Client: The target is a winged helix DNA-binding domain-containing protein from Streptosporangiaceae.

Target sequence: MSRKPSLAQRAVLERCRDEQVWYDYLHPRRSGVGARTFDALFDAGWIAYGGERGSSRLLVLTEAGRAVLDAEDAS

Starting binder sequence: SEEEYDRAFEEMLAQLRELLAEFERADAAGEDPSPELVESFVELLARNASLIGPSIAQALADEGKKFKNPKIREAFEEGLREQREAAQ

Backbone model:
Amino acid sequence: MSRKPSLAQRAVLERCRDEQVWYDYLHPRRSGVGARTFDALFDAGWIAYGGERGSSRLLVLTEAGRAVLDAEDAS
Amino acid sequence: SEEEYDRAFEEMLAQLRELLAEFERADAAGEDPSPELVESFVELLARNASLIGPSIAQALADEGKKFKNPKIREAFEEGLREQREAAQ
Repeated sequence: MSRKPSLAQRAVLERCRDEQVWYDYLHPRRSGVGARTFDALFDAGWIAYGGERGSSRLLVLTEAGRAVLDAEDAS
Repeated sequence: SEEEYDRAFEEMLAQLRELLAEFERADAAGEDPSPELVESFVELLARNASLIGPSIAQALADEGKKFKNPKIREAFEEGLREQREAAQ
């Protein structure tokens, strides 16, 4: 809970809050974000998959991901 | 190097796409996957365990559950188990 996202991680979290972000796990470069950034967000428990379209998965904020953004906005 | 990482990652993804298509064809045809297909898939995941993070692993776990053929579902379970062990 005290962990802070990197600048890249925060940018992805903000995108997931503000718009629908689709991640194609078979063609991750088409998603515009590096796979390591997504993996770090999954490891932190801040994002999950929320829907499917072929090999694309909708990225959604978890409760923890929302909380970490709220904490960043408050500081 | 980062260039070597990126090349290995893309090569793994290309092979993964091919193997997934083979599983999809077999399942759609009501056929069992060949032993060679299963072995290639499990070996790909284990050999590239460090390149397969939670985003890909979760997607593969979800995808594996959609197959009708239990031998295909078992291949995915085995591949992901071997990947987790090799990644430790």

Consultant: All structures and binding outcomes here are computed predictions, not measurements.

Client: The first round is A59G, in the binder's third helix, where Ala59 rests against the target's Tyr25. What happens?

Consultant: The design ranks higher and becomes the baseline. Gly59 makes a backbone hydrogen bond to Tyr25, perhaps because losing the methyl group lets the helix approach more closely. Other contacts shift too, so that bond may not be the whole reason.

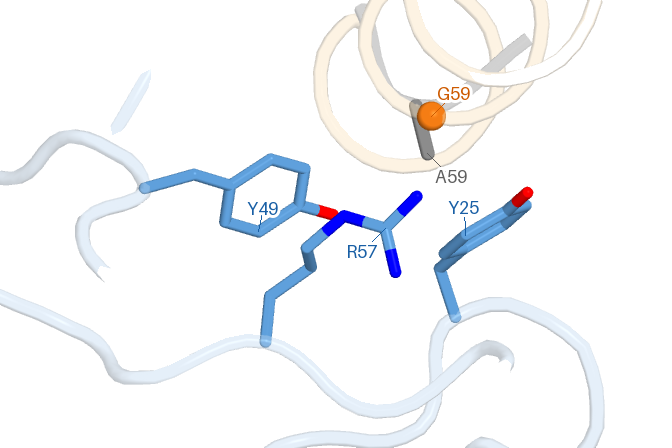
A59G with the target's Tyr25, Tyr49 and Arg57; close-ups show old side chains in gray, new ones in orange and target residues in blue. The close-ups each come from a single predicted structure, whose polar contacts are dashed; a bond that most other predictions lack is treated as absent in the text.

Client: Next come I56V and Q58L together. Ile56 only grazes the target's Tyr25 and Tyr49, while Gln58 lies against Tyr49.

Consultant: By the model, this binder is more likely to bind, so both are kept. Val56 settles against Tyr25, and Leu58 meets the target's Phe42 as well as Tyr49. Leucine plausibly suits those aromatic rings better than polar glutamine, though this round cannot divide the credit.

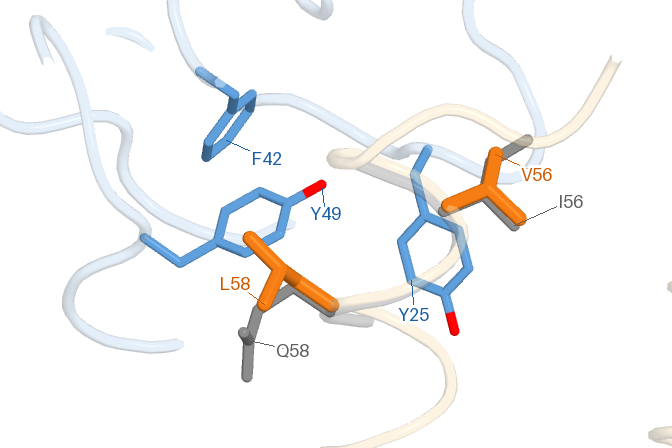
Q58L and I56V with the target's Tyr25, Phe42 and Tyr49.

Client: What about Y5F, in the first helix? Tyr5 leans on the target's Arg36.

Consultant: It ranks about level with the baseline, which stays. Phe5 keeps that contact, suggesting the hydroxyl is dispensable. The binder's Glu2 loses its salt bridge to Arg36 at no apparent cost.

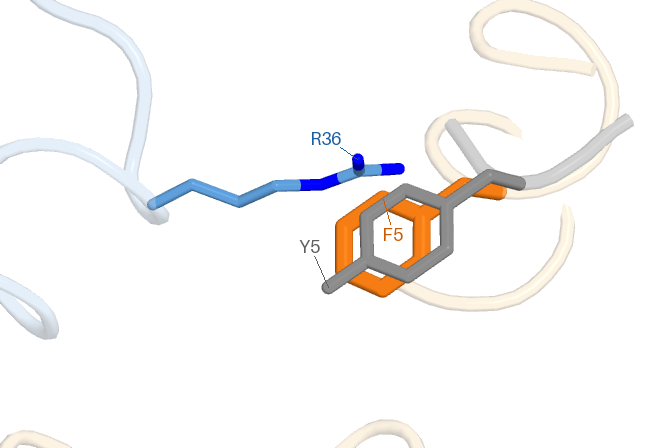
Y5F with the target's Arg36.

Client: Now R17G with P54G. Arg17, in the first helix, lies along the target's Leu26 and His27 and hydrogen-bonds to the Leu26 backbone. Pro54, in the third, sits against the target's Asp39, Phe42 and Asp43.

Consultant: The pair ranks far lower. Gly17 makes no lasting contact, and Gly54 offers only a backbone hydrogen bond to Asp43. Packing disappears at both sites, and glycine can loosen helices, so either substitution could be responsible.

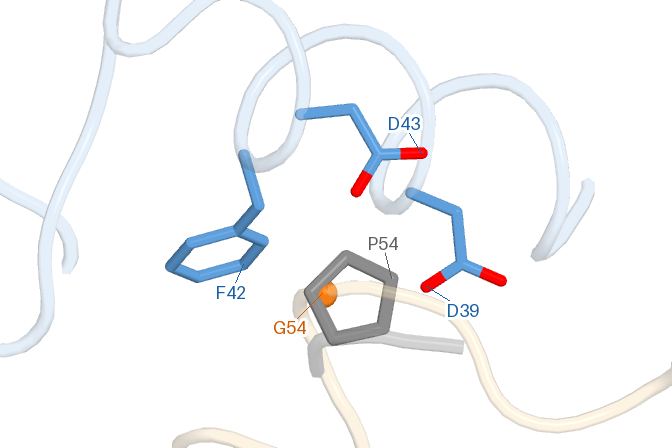
P54G with the target's Asp39, Phe42 and Asp43.

Client: And E10A with S55N? Glu10 forms a salt bridge with the target's Arg29. Ser55 touches the target's Phe42 and hydrogen-bonds to Asp39 through its side chain, and to Asp39 and Tyr49 through backbone.

Consultant: Binding becomes much less likely, by the model. Ala10 leaves Arg29 behind. Asn55 reaches the target's Tyr23 and Phe38, but of its hydrogen bonds only the backbone one to Asp39 remains. Either loss of polar pairing could matter.

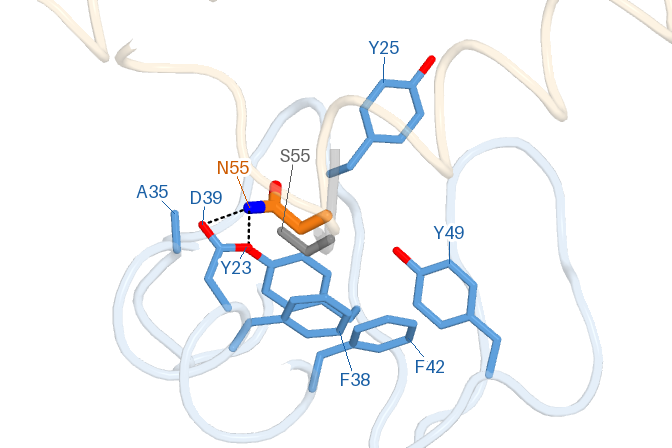
S55N with the target's Tyr23, Tyr25, Ala35, Phe38, Asp39, Phe42 and Tyr49.

Client: How does L60A fare? Leu60 currently rests on the target's Tyr25.

Consultant: The ranking hardly moves, and the baseline stands. Ala60 only brushes Tyr25, and the binder's Gly59 loses its hydrogen bond there. Neither interaction seems essential.

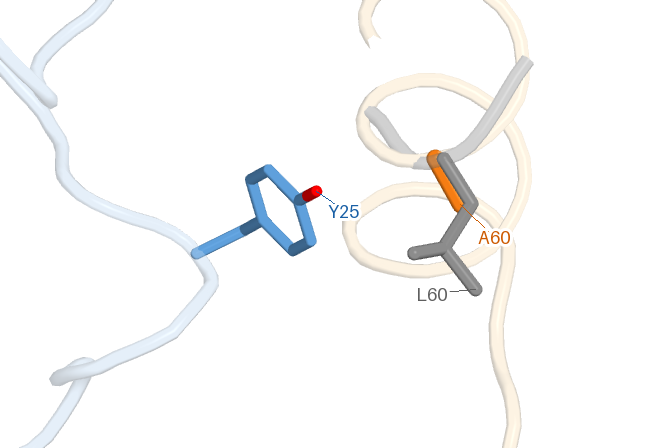
L60A with the target's Tyr25.

Client: L58A puts alanine where the binder's leucine meets the target's Phe42 and Tyr49.

Consultant: That ranks far below the baseline. Ala58 still touches Tyr49 but no longer reaches Phe42, which suggests this position needs enough nonpolar bulk to cover both rings.

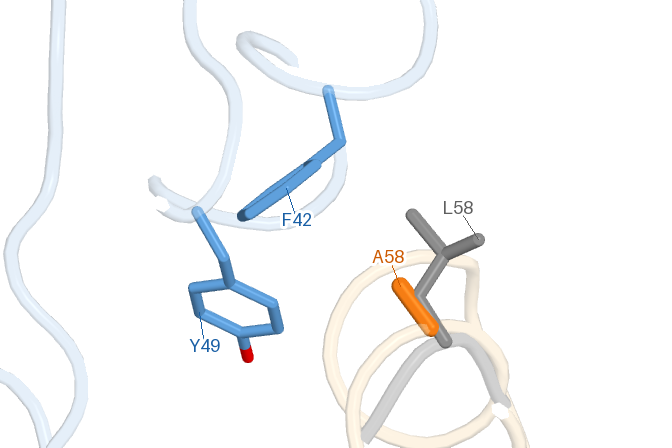
L58A with the target's Phe42 and Tyr49.

Client: What does E63L do? In the baseline, Glu63 of the third helix just skims the target's Tyr25.

Consultant: It ranks higher and is carried forward. Leu63 also only skims Tyr25, so the contacts don't explain the gain. Removing a negative charge near the target's Glu52 might help, but that is conjecture.

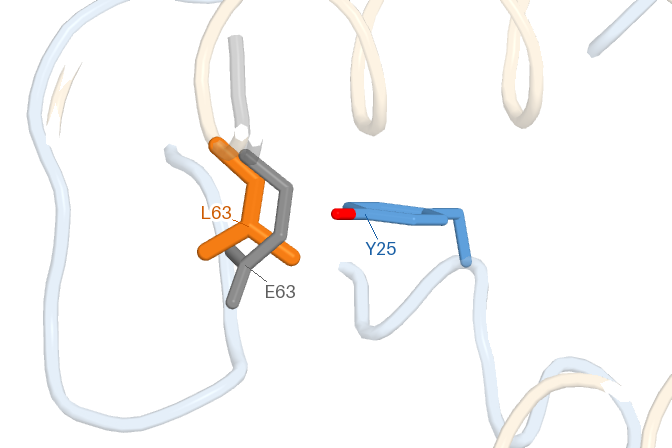
E63L with the target's Tyr25.

Client: Then D6Q with S55I. Asp6, in the first helix, has a glancing contact with the target's Arg36, and Ser55 has its hydrogen bonds to Asp39 and Tyr49.

Consultant: By the model, this design is far less likely to bind. Gln6 has no regular partner. Ile55 nestles among the target's Tyr23, Phe38, Phe42 and Tyr49 and keeps the backbone bonds, but cannot make the side-chain bond to Asp39. I suspect that loss, although Gln6 may contribute.

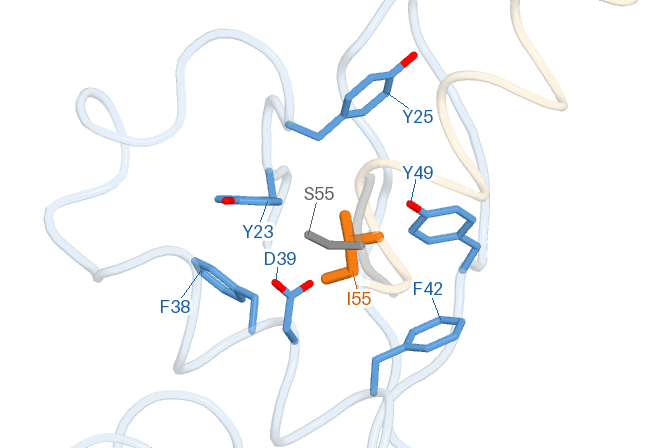
S55I with the target's Tyr23, Tyr25, Phe38, Asp39, Phe42 and Tyr49.

Client: Suppose S55Y is made alone, replacing the serine that bonds to the target's Asp39.

Consultant: It ranks much lower. Tyr55 touches the target's Tyr25, Ala35, Phe38, Phe42 and Tyr49, and the backbone bonds survive. Yet the side-chain bond to Asp39 is gone, as with asparagine and isoleucine. Extra packing apparently cannot replace a small, well-placed hydroxyl.

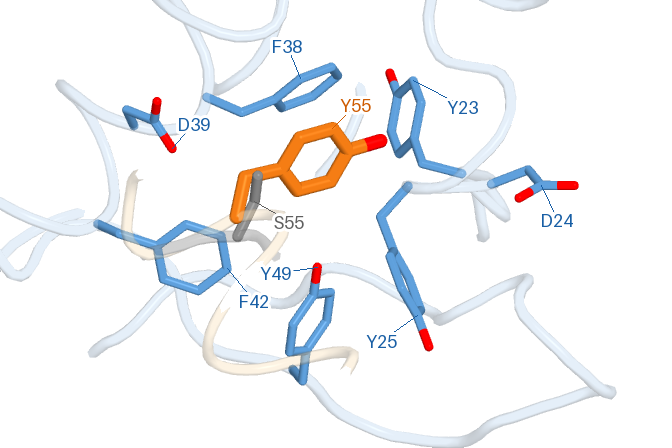
S55Y with the target's Tyr23, Asp24, Tyr25, Phe38, Asp39, Phe42 and Tyr49.

Client: What about L58K, at the leucine spanning the target's Phe42 and Tyr49?

Consultant: The model makes binding far less likely. Lys58 keeps only Tyr49, while the binder's Ser55 loses Phe42 and its Asp62 loses a salt bridge to the target's Arg57. Length alone seems insufficient, and a charged tip probably suits this aromatic patch poorly.

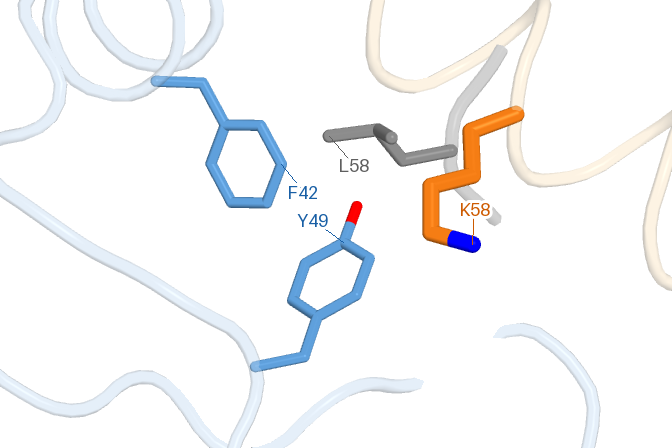
L58K with the target's Phe42 and Tyr49.

Client: E78R reverses a charge in the fourth helix, where Glu78 has no sustained contact with the target.

Consultant: The rank is essentially unchanged, and so the baseline holds. Arg78 finds no partner either, presumably being too far from the interface to matter.

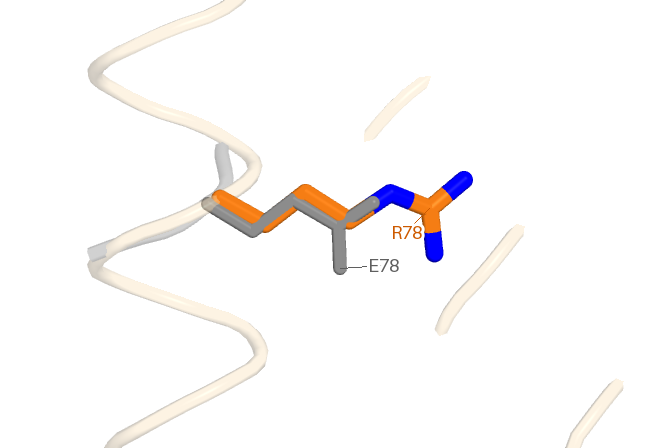
E78R, with no target residue near enough to draw.

Client: And R17Y? Arg17 runs along the target's Leu26 and His27 and bonds to the Leu26 backbone.

Consultant: This one falls far down the ranking. Tyr17 merely brushes His27, and the hydrogen bond is lost, as it is with glycine. Arginine's flexible reach and hydrogen-bond donors seem to fit this loop in a way a rigid ring does not.

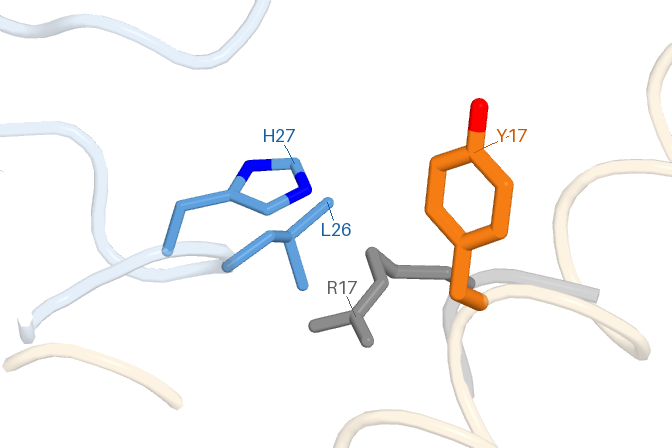
R17Y with the target's Leu26 and His27.

Client: Next is D6E with V56P. Asp6 grazes the target's Arg36, and Val56 sits against its Tyr25.

Consultant: Together they rank far lower. Glu6 makes only slight contact with the target's Arg29, and Pro56 nearly loses Tyr25. Proline lacks a backbone amide hydrogen and could distort the helix beside Ser55, making it the likelier cause, though neither substitution is tested alone.

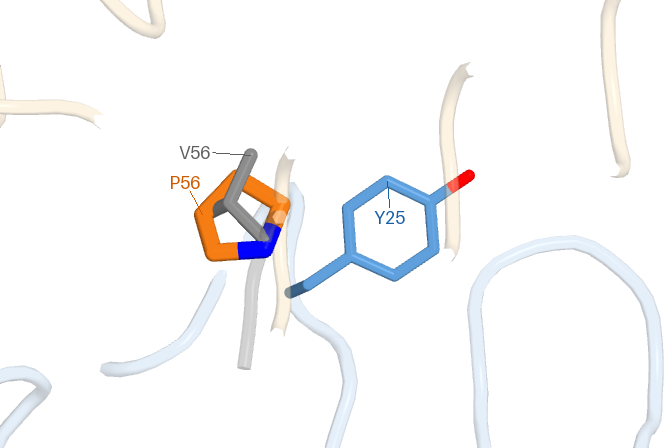
V56P with the target's Tyr25.

Client: How about S55A with L60H? Ser55 bonds to the target's Asp39 and Tyr49, while Leu60 now only skims Tyr25.

Consultant: The design is much less likely to bind, by the model, and cannot be placed reliably, so its contacts are unknown. Losing the serine hydroxyl would fit the earlier rounds. Position 60 tolerates alanine, but that does not clear histidine.

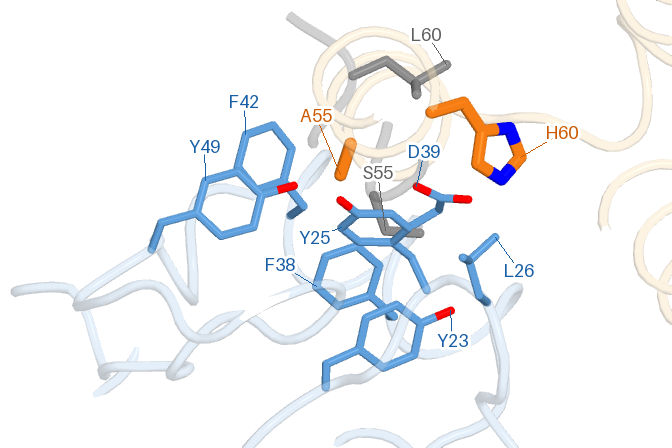
S55A and L60H with the target's Tyr23, Tyr25, Leu26, Phe38, Asp39, Phe42 and Tyr49.

Client: L16Q changes a first-helix leucine that lies against the target's Leu26.

Consultant: It ranks far beneath the baseline. Gln16 hardly reaches Leu26. A polar amide probably makes a poor partner for that greasy side chain, and may also disturb the binder's own packing.

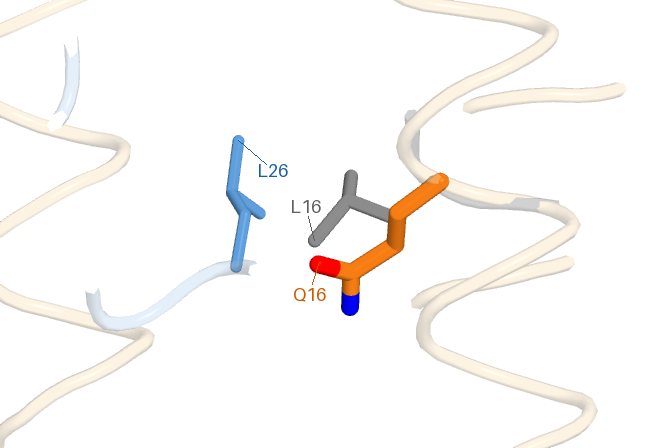
L16Q with the target's Leu26.

Client: What of G53A, in the loop before the third helix? Gly53 makes only faint contact with the target's Asp39.

Consultant: Modelled binding is far less likely. Ala53 has the same faint contact, but its neighbor Pro54 slips off the target's Asp39 and Phe42, and Ser55 loses its backbone bond to Asp39. Glycine may allow a turn or close fit that positions both residues.

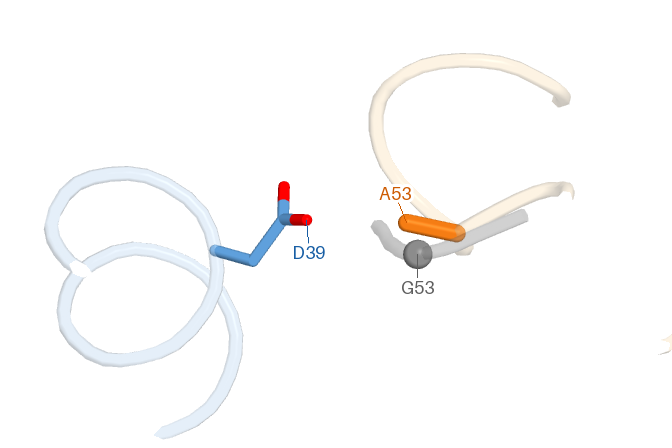
G53A with the target's Asp39.

Client: And V56F, where the binder's valine rests on the target's Tyr25?

Consultant: It ranks much lower, with a placement too uncertain for contacts to be read. The ring may be too bulky for a spot that accommodates valine or isoleucine.

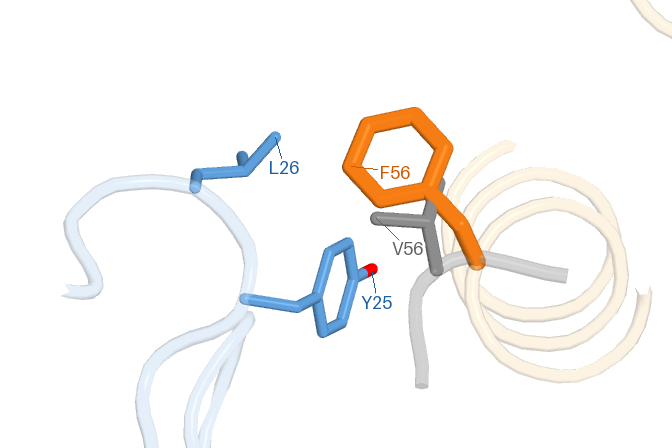
V56F with the target's Tyr25 and Leu26.

Client: Which design comes out best overall?

Consultant: The one carrying I56V, Q58L, A59G and E63L. It ranks far higher than the start, and its interface is predicted with confidence.

Final sequence: SEEEYDRAFEEMLAQLRELLAEFERADAAGEDPSPELVESFVELLARNASLIGPSVALGLADLGKKFKNPKIREAFEEGLREQREAAQ

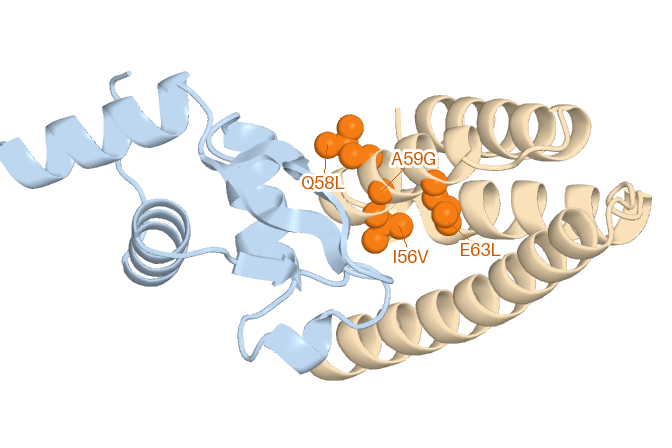
The whole final complex, with the target pale blue, the binder pale orange and side chains that differ from the start as orange spheres.

Client: So what does this target want from a binder?

Consultant: The predictions favor an interface carried by two helices. On the binder's first, they favor nonpolar Leu16 against the target's Leu26, and Arg17 bonding to that residue's backbone. The binder's Phe9, Leu13 and Leu20 add packing around the target's Leu26 and Pro28, though they are untested. Glu10 pairs with the target's Arg29 but is never changed alone. Position 5 accepts tyrosine or phenylalanine.

Entering the third helix, the predictions favor Gly53, probably Pro54, and a serine at 55 that hydrogen-bonds to the target's Asp39. Beyond that, they favor compact Val56 and Gly59 beside the target's Tyr25, and leucine at 58 across its Phe42 and Tyr49. Leucine is preferred to glutamate at 63, for unclear reasons, while alanine at 60 and arginine at 78 make little difference.

They argue against replacing Gly53, Ser55 or Arg17, putting a polar residue at 16, shrinking or charging 58, and placing a large ring, or probably proline, at 56. Above all, they discourage trading a well-placed hydrogen bond for extra bulk.